Mutational analysis of a minibinder against a Tepidimonas TPM domain-containing protein

The target was a TPM domain-containing protein from Tepidimonas, possibly a single domain of it, and the binder was a 71-residue minibinder.

Target sequence: MGWATHLRRWARHLMLDERASRRWLDDTAAERLRRRIEASEAHHRGEIRVCVEASLPLRWLWPPADDAALAARVRERALAWFGRLRVWDTEDNAGVLIYLLLAERAIEIVADRGLARRVPPADWDAALQALRDGLRHGPPEAALARAIDTVDGWLRHHFPSASDRPNPNELPDGVVRV

Starting binder sequence: MVIKDKEFSRGLIEFIKEEGAELNPEDDEDGFRFNAKRLSDDEYLLFIFDKNGKQLFKFRLTPDFLEREPN

This is the structural model for those sequences.
């Protein structure tokens, strides 16, 4: 019987809120990551966003799900954040969202089709695994920084900047912690 | 907050009836504890406590829904 597992999952999601995200990645670390993303975007036409979400709204846990069904919902949640954060709003479809769900220790990397079709699935899998390993063994900031650098390398290679296209008044690169 | 899912609500009621009012999450690193108080044949109050015994949540459970109650 799996209902004790589902109830435990519910309690975990109810207990974790935005404060958990901010304790997990504090303001100073988030600001350093923002600056890293900003520096990356000076060299390519893509966009990199990071979203750390503490837990799902409880309606997203409904109905109770096995691991595969829950993973699909986490992917859908990441896609919803991709839309909400306007990661799709790049000229070359070169946006990437790195999404973390703390309550499930889940990671999703969502890439728009411009970059997705140019980077092999195996490379996406390796990047995901490296991020997972880094989060298991070290500080979140360092693991996220390496993931940003990996995506940056792909974006510089496939979508190099024409050098002077950054919007100097736009700083939307903050790490979202919710 | 109200969760309207008859399959879940009825399944949870059946589980409480089979396993009893106190549920022990011995493998849970978070230490959550669950307790159910019967109000009638198919209506319960479900309580969730932390590892220190502090009540975190209280729900009213019927065959039709699960509704969060004030602590």
């Amino acid at each position: 019987m799996g209902w004790a597992t589902h109830l435990r999952r519910w309690a975990r999601h109810l207990m974790l809120d935005e404060r958990a995200s901010r304790r997990w990645l504090d303001d100073t670390a988030a600001e350093r990551l923002r600056r890293r993303i900003e520096a990356s975007e000076a060299h390519h036409r893509g966009e990199i966003r990071v979203c750390v979400e503490a837990s799902l709204p409880l309606r997203w846990l409904w109905p109770p799900a096995d691991d595969a069904a829950l993973a699909a919902r986490v992917r859908e949640r990441a896609l919803a954040w991709f839309g909400r954060l306007r990661v799709w709003d790049t000229e070359d479809n070169a946006g990437v969202l790195i999404y973390l769900l703390l309550a499930e220790r889940a990671i999703e990397i969502v890439a728009d089709r411009g970059l997705a079709r140019r980077v092999p699935p195996a490379d996406w899998d390796a990047a995901l695994q490296a991020l997972r390993d880094g989060l298991r063994h070290g500080p979140p900031e360092a693991a996220l920084a390496r993931a940003i650098d990996t995506v940056d390398g792909w974006l510089r290679h496939h979508f190099p900047s024409a050098s002077d296209r950054p919007n100097p008044n736009e700083l939307p690169d903050g790490v979202v912690r919710v | 907050m109200v969760i309207k899912d008859k399959e879940f609500s009825r399944g949870l009621i059946e589980f409480i009836k089979e396993e009893g009012a106190e549920l022990n999450p011995e493998d849970d690193e978070d230490g959550f504890r669950f307790n159910a108080k019967r109000l009638s044949d198919d209506e319960y109050l479900l309580f969730i406590f932390d590892k220190n015994g502090k009540q975190l949540f209280k729900f009213r459970l019927t065959p039709d829904f699960l509704e969060r109650e004030p602590n």

The site was largely helical. It combined hydrophobic target residues (Trp3, Leu7, Trp10, Ala11, Leu14 and Met15) with the positively charged Arg8 and Arg12, and extended to Leu58 and the loop residue Trp62. All structures and outcomes described here were computed rather than measured.

Trial 1. Leucine in place of binder Pro25, with methionine in place of Phe34, raised predicted affinity far above that of the starting design. Pro25, in the first strand, had only grazed target Arg8, whereas leucine packed against Ala4, Leu7 and Arg8. In the second strand, Met34 kept target Leu7 but gave up Arg8. That arginine also lost its salt bridge to binder Asp28 and gained a backbone hydrogen bond with Glu26. Leucine plausibly suited the strand better and covered more nonpolar surface, although neither mutation was tested alone. Both were carried forward.

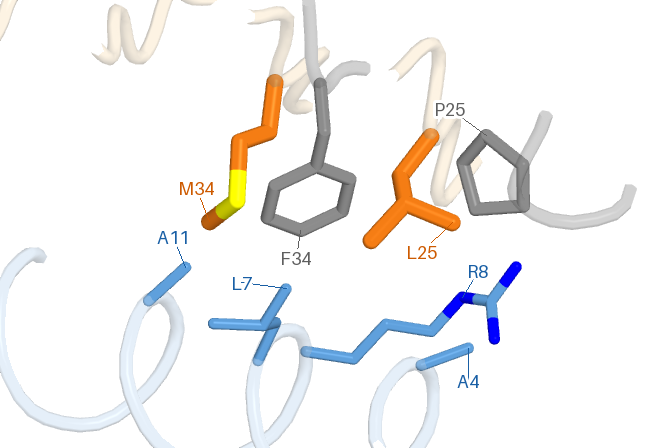
Leucine in place of Pro25 and methionine in place of Phe34 near target Ala4, Leu7 and Arg8, with old side chains gray, new ones orange and target residues blue. The close-ups each come from a single predicted structure, whose polar contacts are dashed; the text goes by what most predictions agree on, which may be fewer bonds.

Trial 2. The variant with glutamine in place of binder Asp27 and isoleucine in place of Leu46 was predicted to bind far more weakly than the best design so far. Asp27, in the first strand, had formed a salt bridge with target Arg8, and Leu46, in the third, had rested against target Trp10. The variant could not be placed reliably, so lost charge and altered packing remained only possible causes.

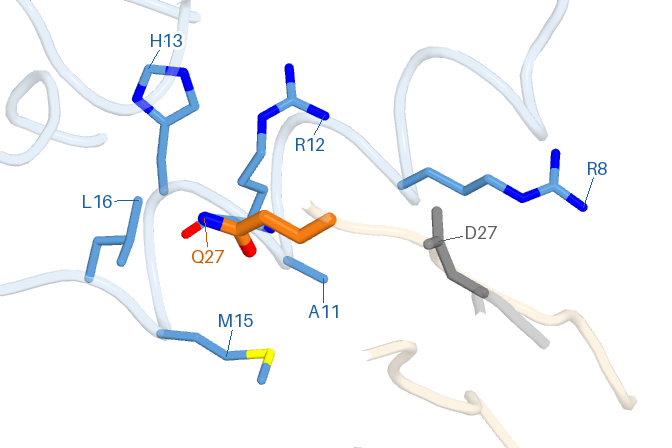
Glutamine in place of Asp27, laid onto the earlier design's pose, near target Arg8, Ala11 and Arg12.

Trial 3. Valine in place of binder Leu46 was evaluated alone, and the prediction was strongly unfavorable. No trustworthy binding arrangement emerged. Valine and isoleucine both branch next to the backbone, so contact with target Trp10 may have depended on leucine's shape as well as its hydrophobicity.

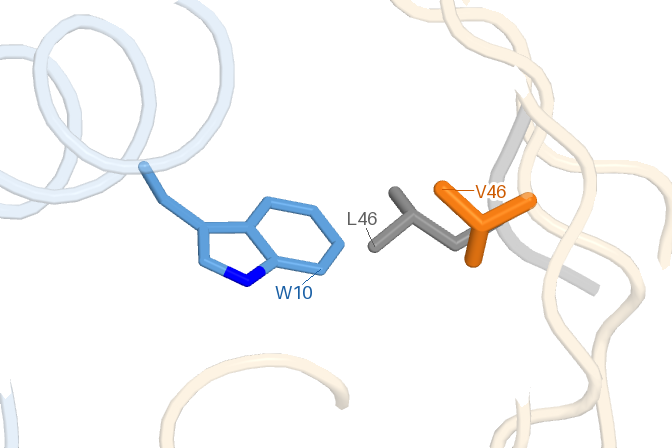
Valine in place of Leu46, beside target Trp10.

Trial 4. Introducing phenylalanine in place of binder Leu12 and tyrosine in place of Phe59 loosened the modelled grip on the target. In the first helix, Leu12 had touched target Trp3 and Leu7, while phenylalanine met Leu7, Trp10 and Leu14. In the fourth strand, Tyr59 kept target Leu14 and hydrogen-bonded to its backbone, but lost Trp10. The binder shifted and its Asp27 lost the salt bridge to target Arg8, suggesting that the added bulk was accommodated at a cost elsewhere.

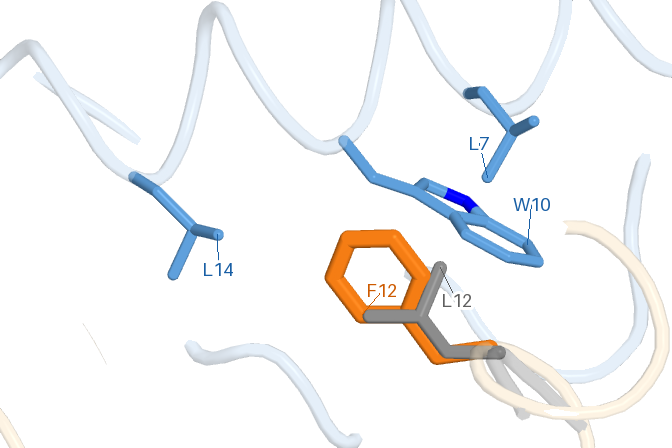
Phenylalanine in place of Leu12 near target Leu7, Trp10 and Leu14, with the old binder laid onto the new pose.

Trial 5. With glutamate in place of binder Asp30 and alanine in place of Met34, predicted affinity fell sharply. The loop residue Asp30 had formed a salt bridge with target Arg12, and Met34 had covered target Leu7. Glutamate lengthens the acid and alanine removes most of a nonpolar side chain. Either could have mattered, but the variant's placement was too uncertain to interpret.

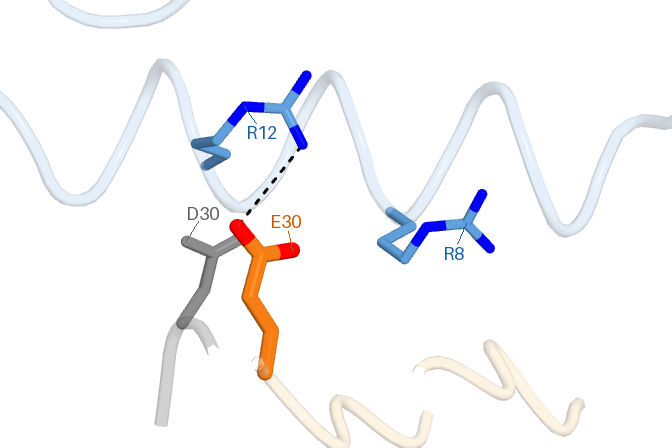
Glutamate in place of Asp30, near target Arg8 and Arg12.

Trial 6. For the variant with lysine in place of binder Leu25 and isoleucine in place of Phe32, computed binding was much weaker than for the best design so far. Lys25 made a backbone hydrogen bond with target Arg8 but lost leucine's packing against Ala4, Leu7 and Arg8. Ile32, in the second strand, kept target Ala11 and Met15 but no longer reached Arg8, whose salt bridge to binder Asp27 also disappeared. Reduced nonpolar cover and a positive charge beside the arginine may both have contributed.

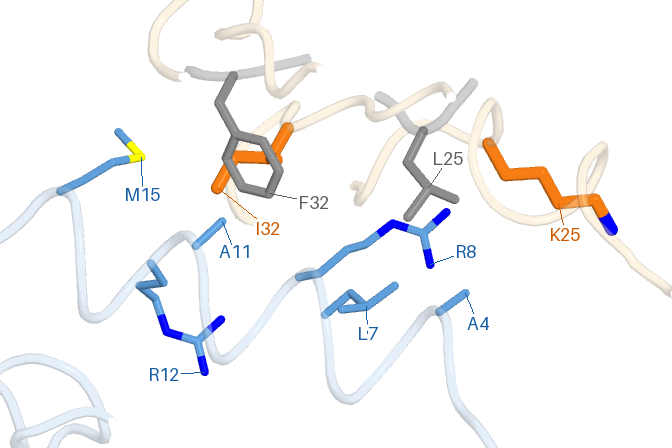
Lysine in place of Leu25 and isoleucine in place of Phe32, near target Ala4, Leu7, Arg8, Ala11 and Met15.

Trial 7. Serine in place of binder Gly31 was assessed, and its computed effect was highly unfavorable. This second-strand glycine had only brushed target Met15, and serine made no consistent contact. Binder Phe32 moved from target Arg8 to Arg12, Asp27 gained a salt bridge to Arg12, and Phe15 lost target Ala4. These exchanges did not readily explain so large a loss; the backbone may have needed glycine's conformational freedom.

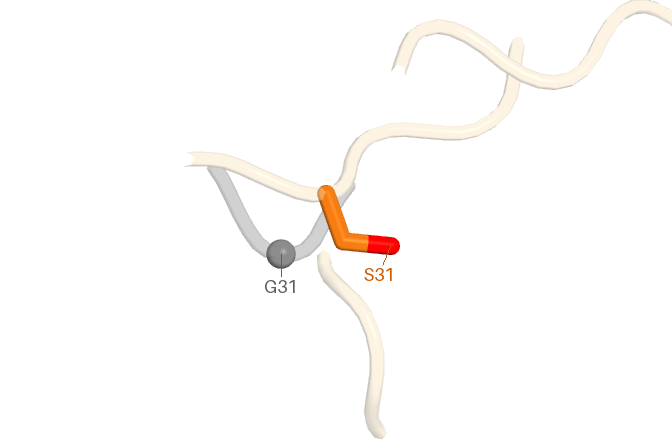
Serine in place of Gly31, with the old binder laid onto the new pose and no target residue near enough to draw.

Trial 8. Putting methionine in place of binder Glu29 greatly weakened the predicted hold on the target. This loop glutamate had made no stable target contact, and the variant yielded no reliable complex, so the contacts left the result unexplained.

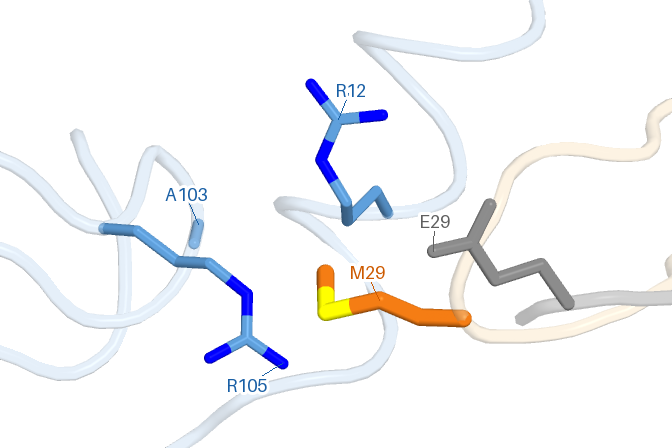
Methionine in place of Glu29, with target Arg12, Ala103 and Arg105.

Trial 9. With leucine in place of binder Asp5 and lysine in place of Glu14, predicted affinity rose. Both positions lay in the first helix. Asp5 had touched and hydrogen-bonded to target Trp62; leucine gave up that bond but packed against both Leu58 and Trp62. Binder Phe8 gained target Trp10, while binder Ile48 lost Ala11. Position 14 made no lasting contact in either form. A nonpolar side chain plausibly suited the patch around target Leu58, although an indirect contribution from lysine could not be excluded. Both mutations were retained.

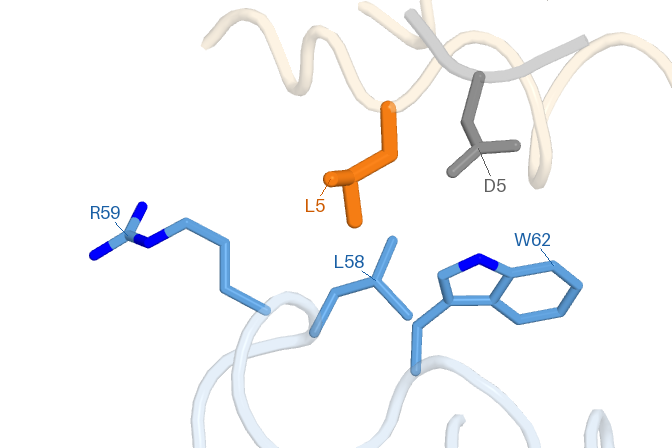
Leucine in place of Asp5, near target Leu58, Arg59 and Trp62.

Trial 10. The variant with lysine in place of binder Asp27 was expected to bind more weakly than the best design so far. Aspartate had packed against target Arg8 and paired with its charge, whereas lysine scarcely reached it. Binder Asp30 also lost its packing and salt bridge with target Arg12, consistent with these arginines preferring acidic partners.

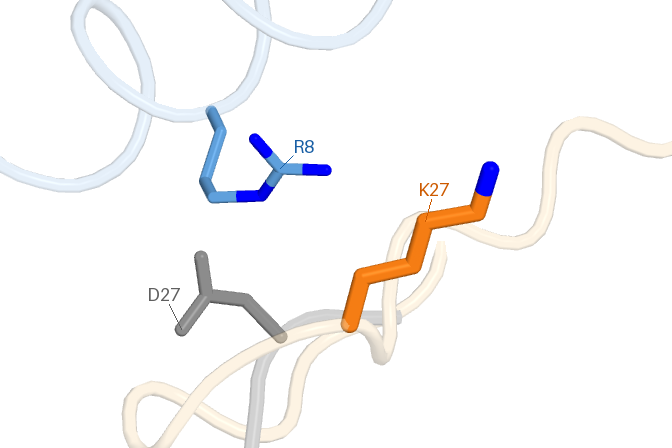
Lysine in place of Asp27, beside target Arg8.

Trial 11. Leucine in place of binder Phe8 was examined, and the prediction was strongly unfavorable. From the first helix, the ring had spanned target Trp3, His6, Trp10, Leu58 and Trp62, of which leucine kept only Trp62. Binder Ile3 and Leu5 lost target Leu58, and Leu5 also lost Trp62. The smaller side chain apparently could not bridge these parts of the site.

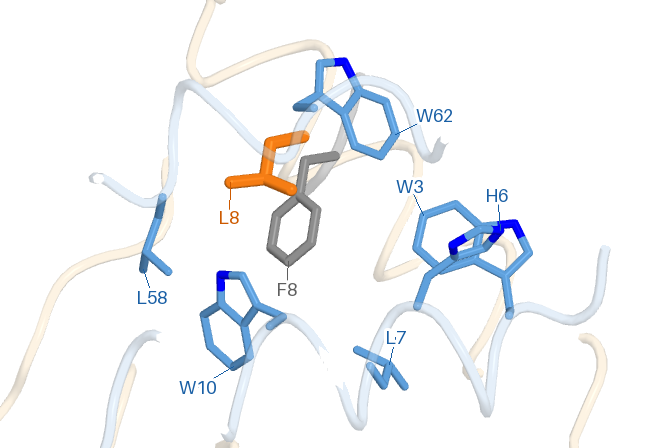
Leucine in place of Phe8, among target Trp3, His6, Trp10, Leu58 and Trp62.

Trial 12. Introducing isoleucine in place of binder Phe15 and aspartate in place of Glu26 greatly loosened the modelled grip. Phe15, in the first helix, had lain against target Trp3 and Leu7, and Glu26 had made the backbone hydrogen bond with target Arg8. Losing the ring or adding aspartate, a poor strand former, might have been responsible, but no dependable pose was available to distinguish them.

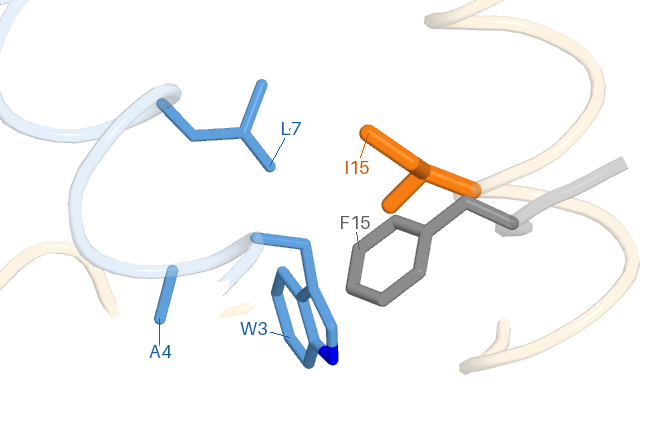
Isoleucine in place of Phe15, near target Trp3, Ala4 and Leu7.

Trial 13. With leucine in place of binder Glu7 and methionine in place of Gly31, predicted affinity declined. Glu7, in the first helix, had packed against target Trp62, which leucine only skimmed. Met31, like glycine, hardly touched target Met15, and binder Phe57 lost its contact with that residue. The added hydrophobicity thus appeared to bring no useful packing.

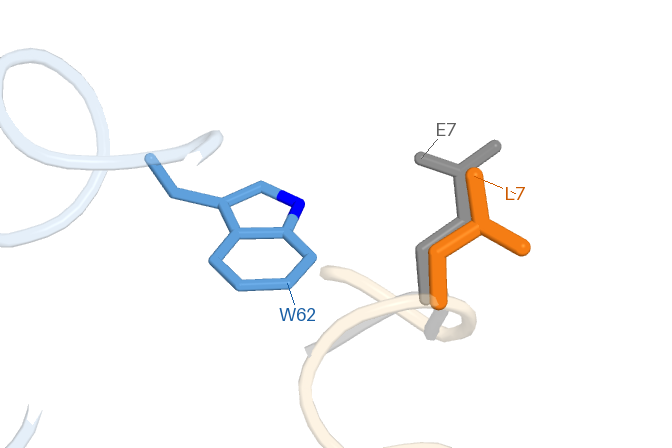
Leucine in place of Glu7, beside target Trp62.

Trial 14. For the variant with tryptophan in place of binder Phe57, computed binding was far weaker than for the best design so far. Both rings met target Leu14 and Met15 from the fourth strand, and binder Glu29 gained a salt bridge with target Arg105. The contacts did not account for the loss, though the larger ring may have fitted less comfortably.

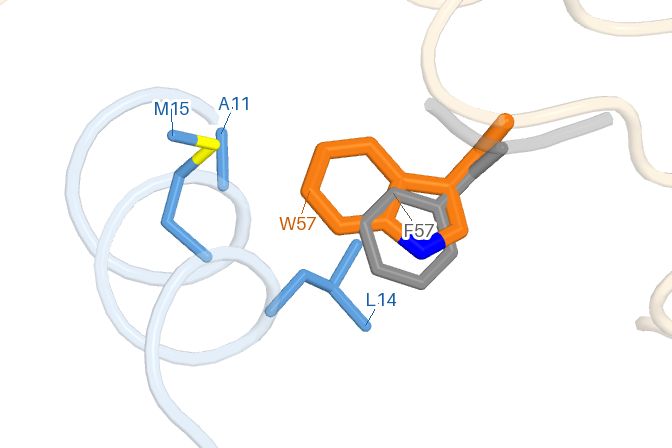
Tryptophan in place of Phe57, near target Ala11, Leu14 and Met15.

Trial 15. Tyrosine in place of binder Leu46 and alanine in place of Phe59 were evaluated together, with a very unfavorable prediction. Both original residues had contacted target Trp10, and Phe59 had also covered Leu14. The variant's position on the target was unresolved. Crowding at one position or a cavity at the other could have disrupted this hydrophobic surface.

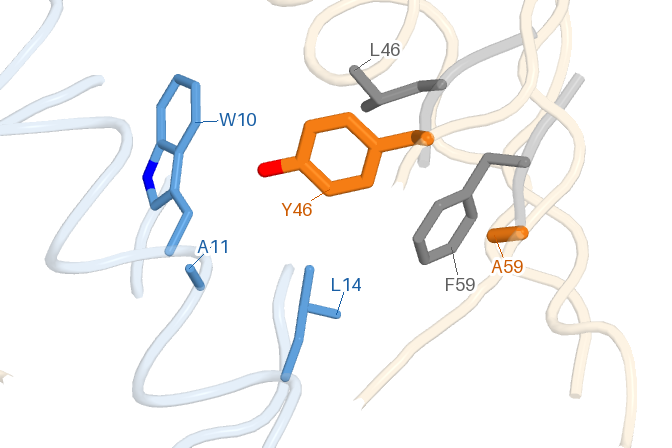
Tyrosine in place of Leu46 and alanine in place of Phe59, near target Trp10, Ala11 and Leu14.

Trial 16. Putting glutamine in place of binder Glu19 tightened the predicted hold on the target. Neither residue made a persistent target contact from this first-helix position. Binder Leu23 gained contact with target Leu7 as binder Phe15 lost it. Removing the charge may have acted indirectly, but the contacts established no cause. The mutation was kept.

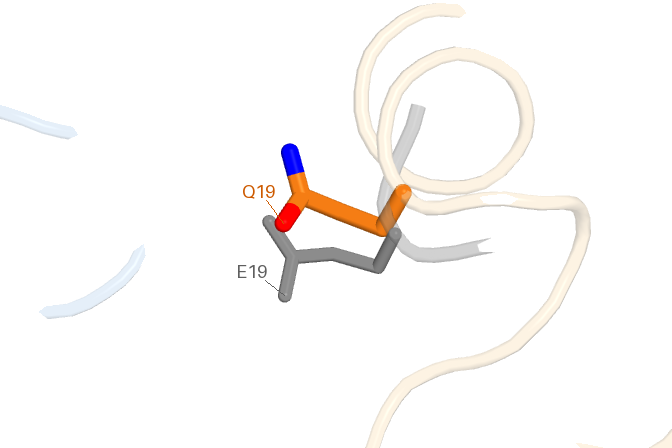
Glutamine in place of Glu19, with no target residue near enough to draw.

The best design overall came from trial 16 and carried Leu5, Lys14, Gln19, Leu25 and Met34 as its mutations. Its interface was modelled with confidence, and its predicted binding was far better than that of the starting design.

Final binder sequence: MVIKLKEFSRGLIKFIKEQGAELNLEDDEDGFRMNAKRLSDDEYLLFIFDKNGKQLFKFRLTPDFLEREPN

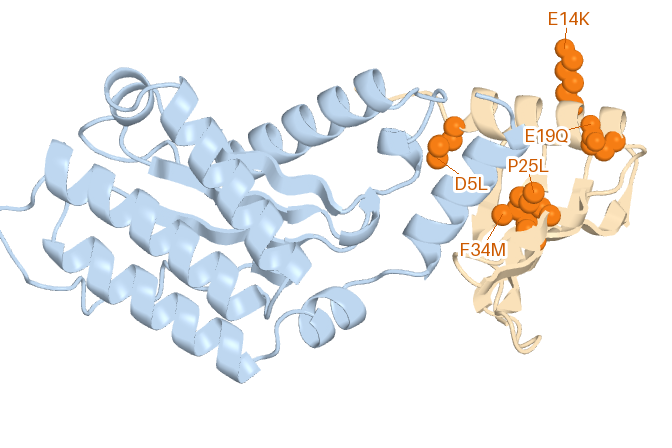
The final complex, with the target pale blue, the binder pale orange and side chains that differ from the start as orange spheres.

The predictions favored broad hydrophobic cover of the target's helical face. On the binder's helix, this meant an aromatic Phe8 among target Trp3, Trp10, Leu58 and Trp62, supported by nonpolar Leu5, Leu12 and Phe15. On its strands, Leu23, Leu25 and Met34 covered target Leu7; Met34, Leu46, Phe59 and Leu66 met target Trp10; and Phe32, Leu56 and Phe57 lay against target Met15. The target's arginines were best served by acids, with binder Asp27 paired to Arg8 and Asp30 to Arg12, alongside the backbone hydrogen bond at binder Glu26. The predictions argued against a positive charge near target Arg8, shrinking binder Phe8 or Leu46, and enlarging Phe57. They also favored keeping binder Glu29 and Gly31, despite how little either touched the target.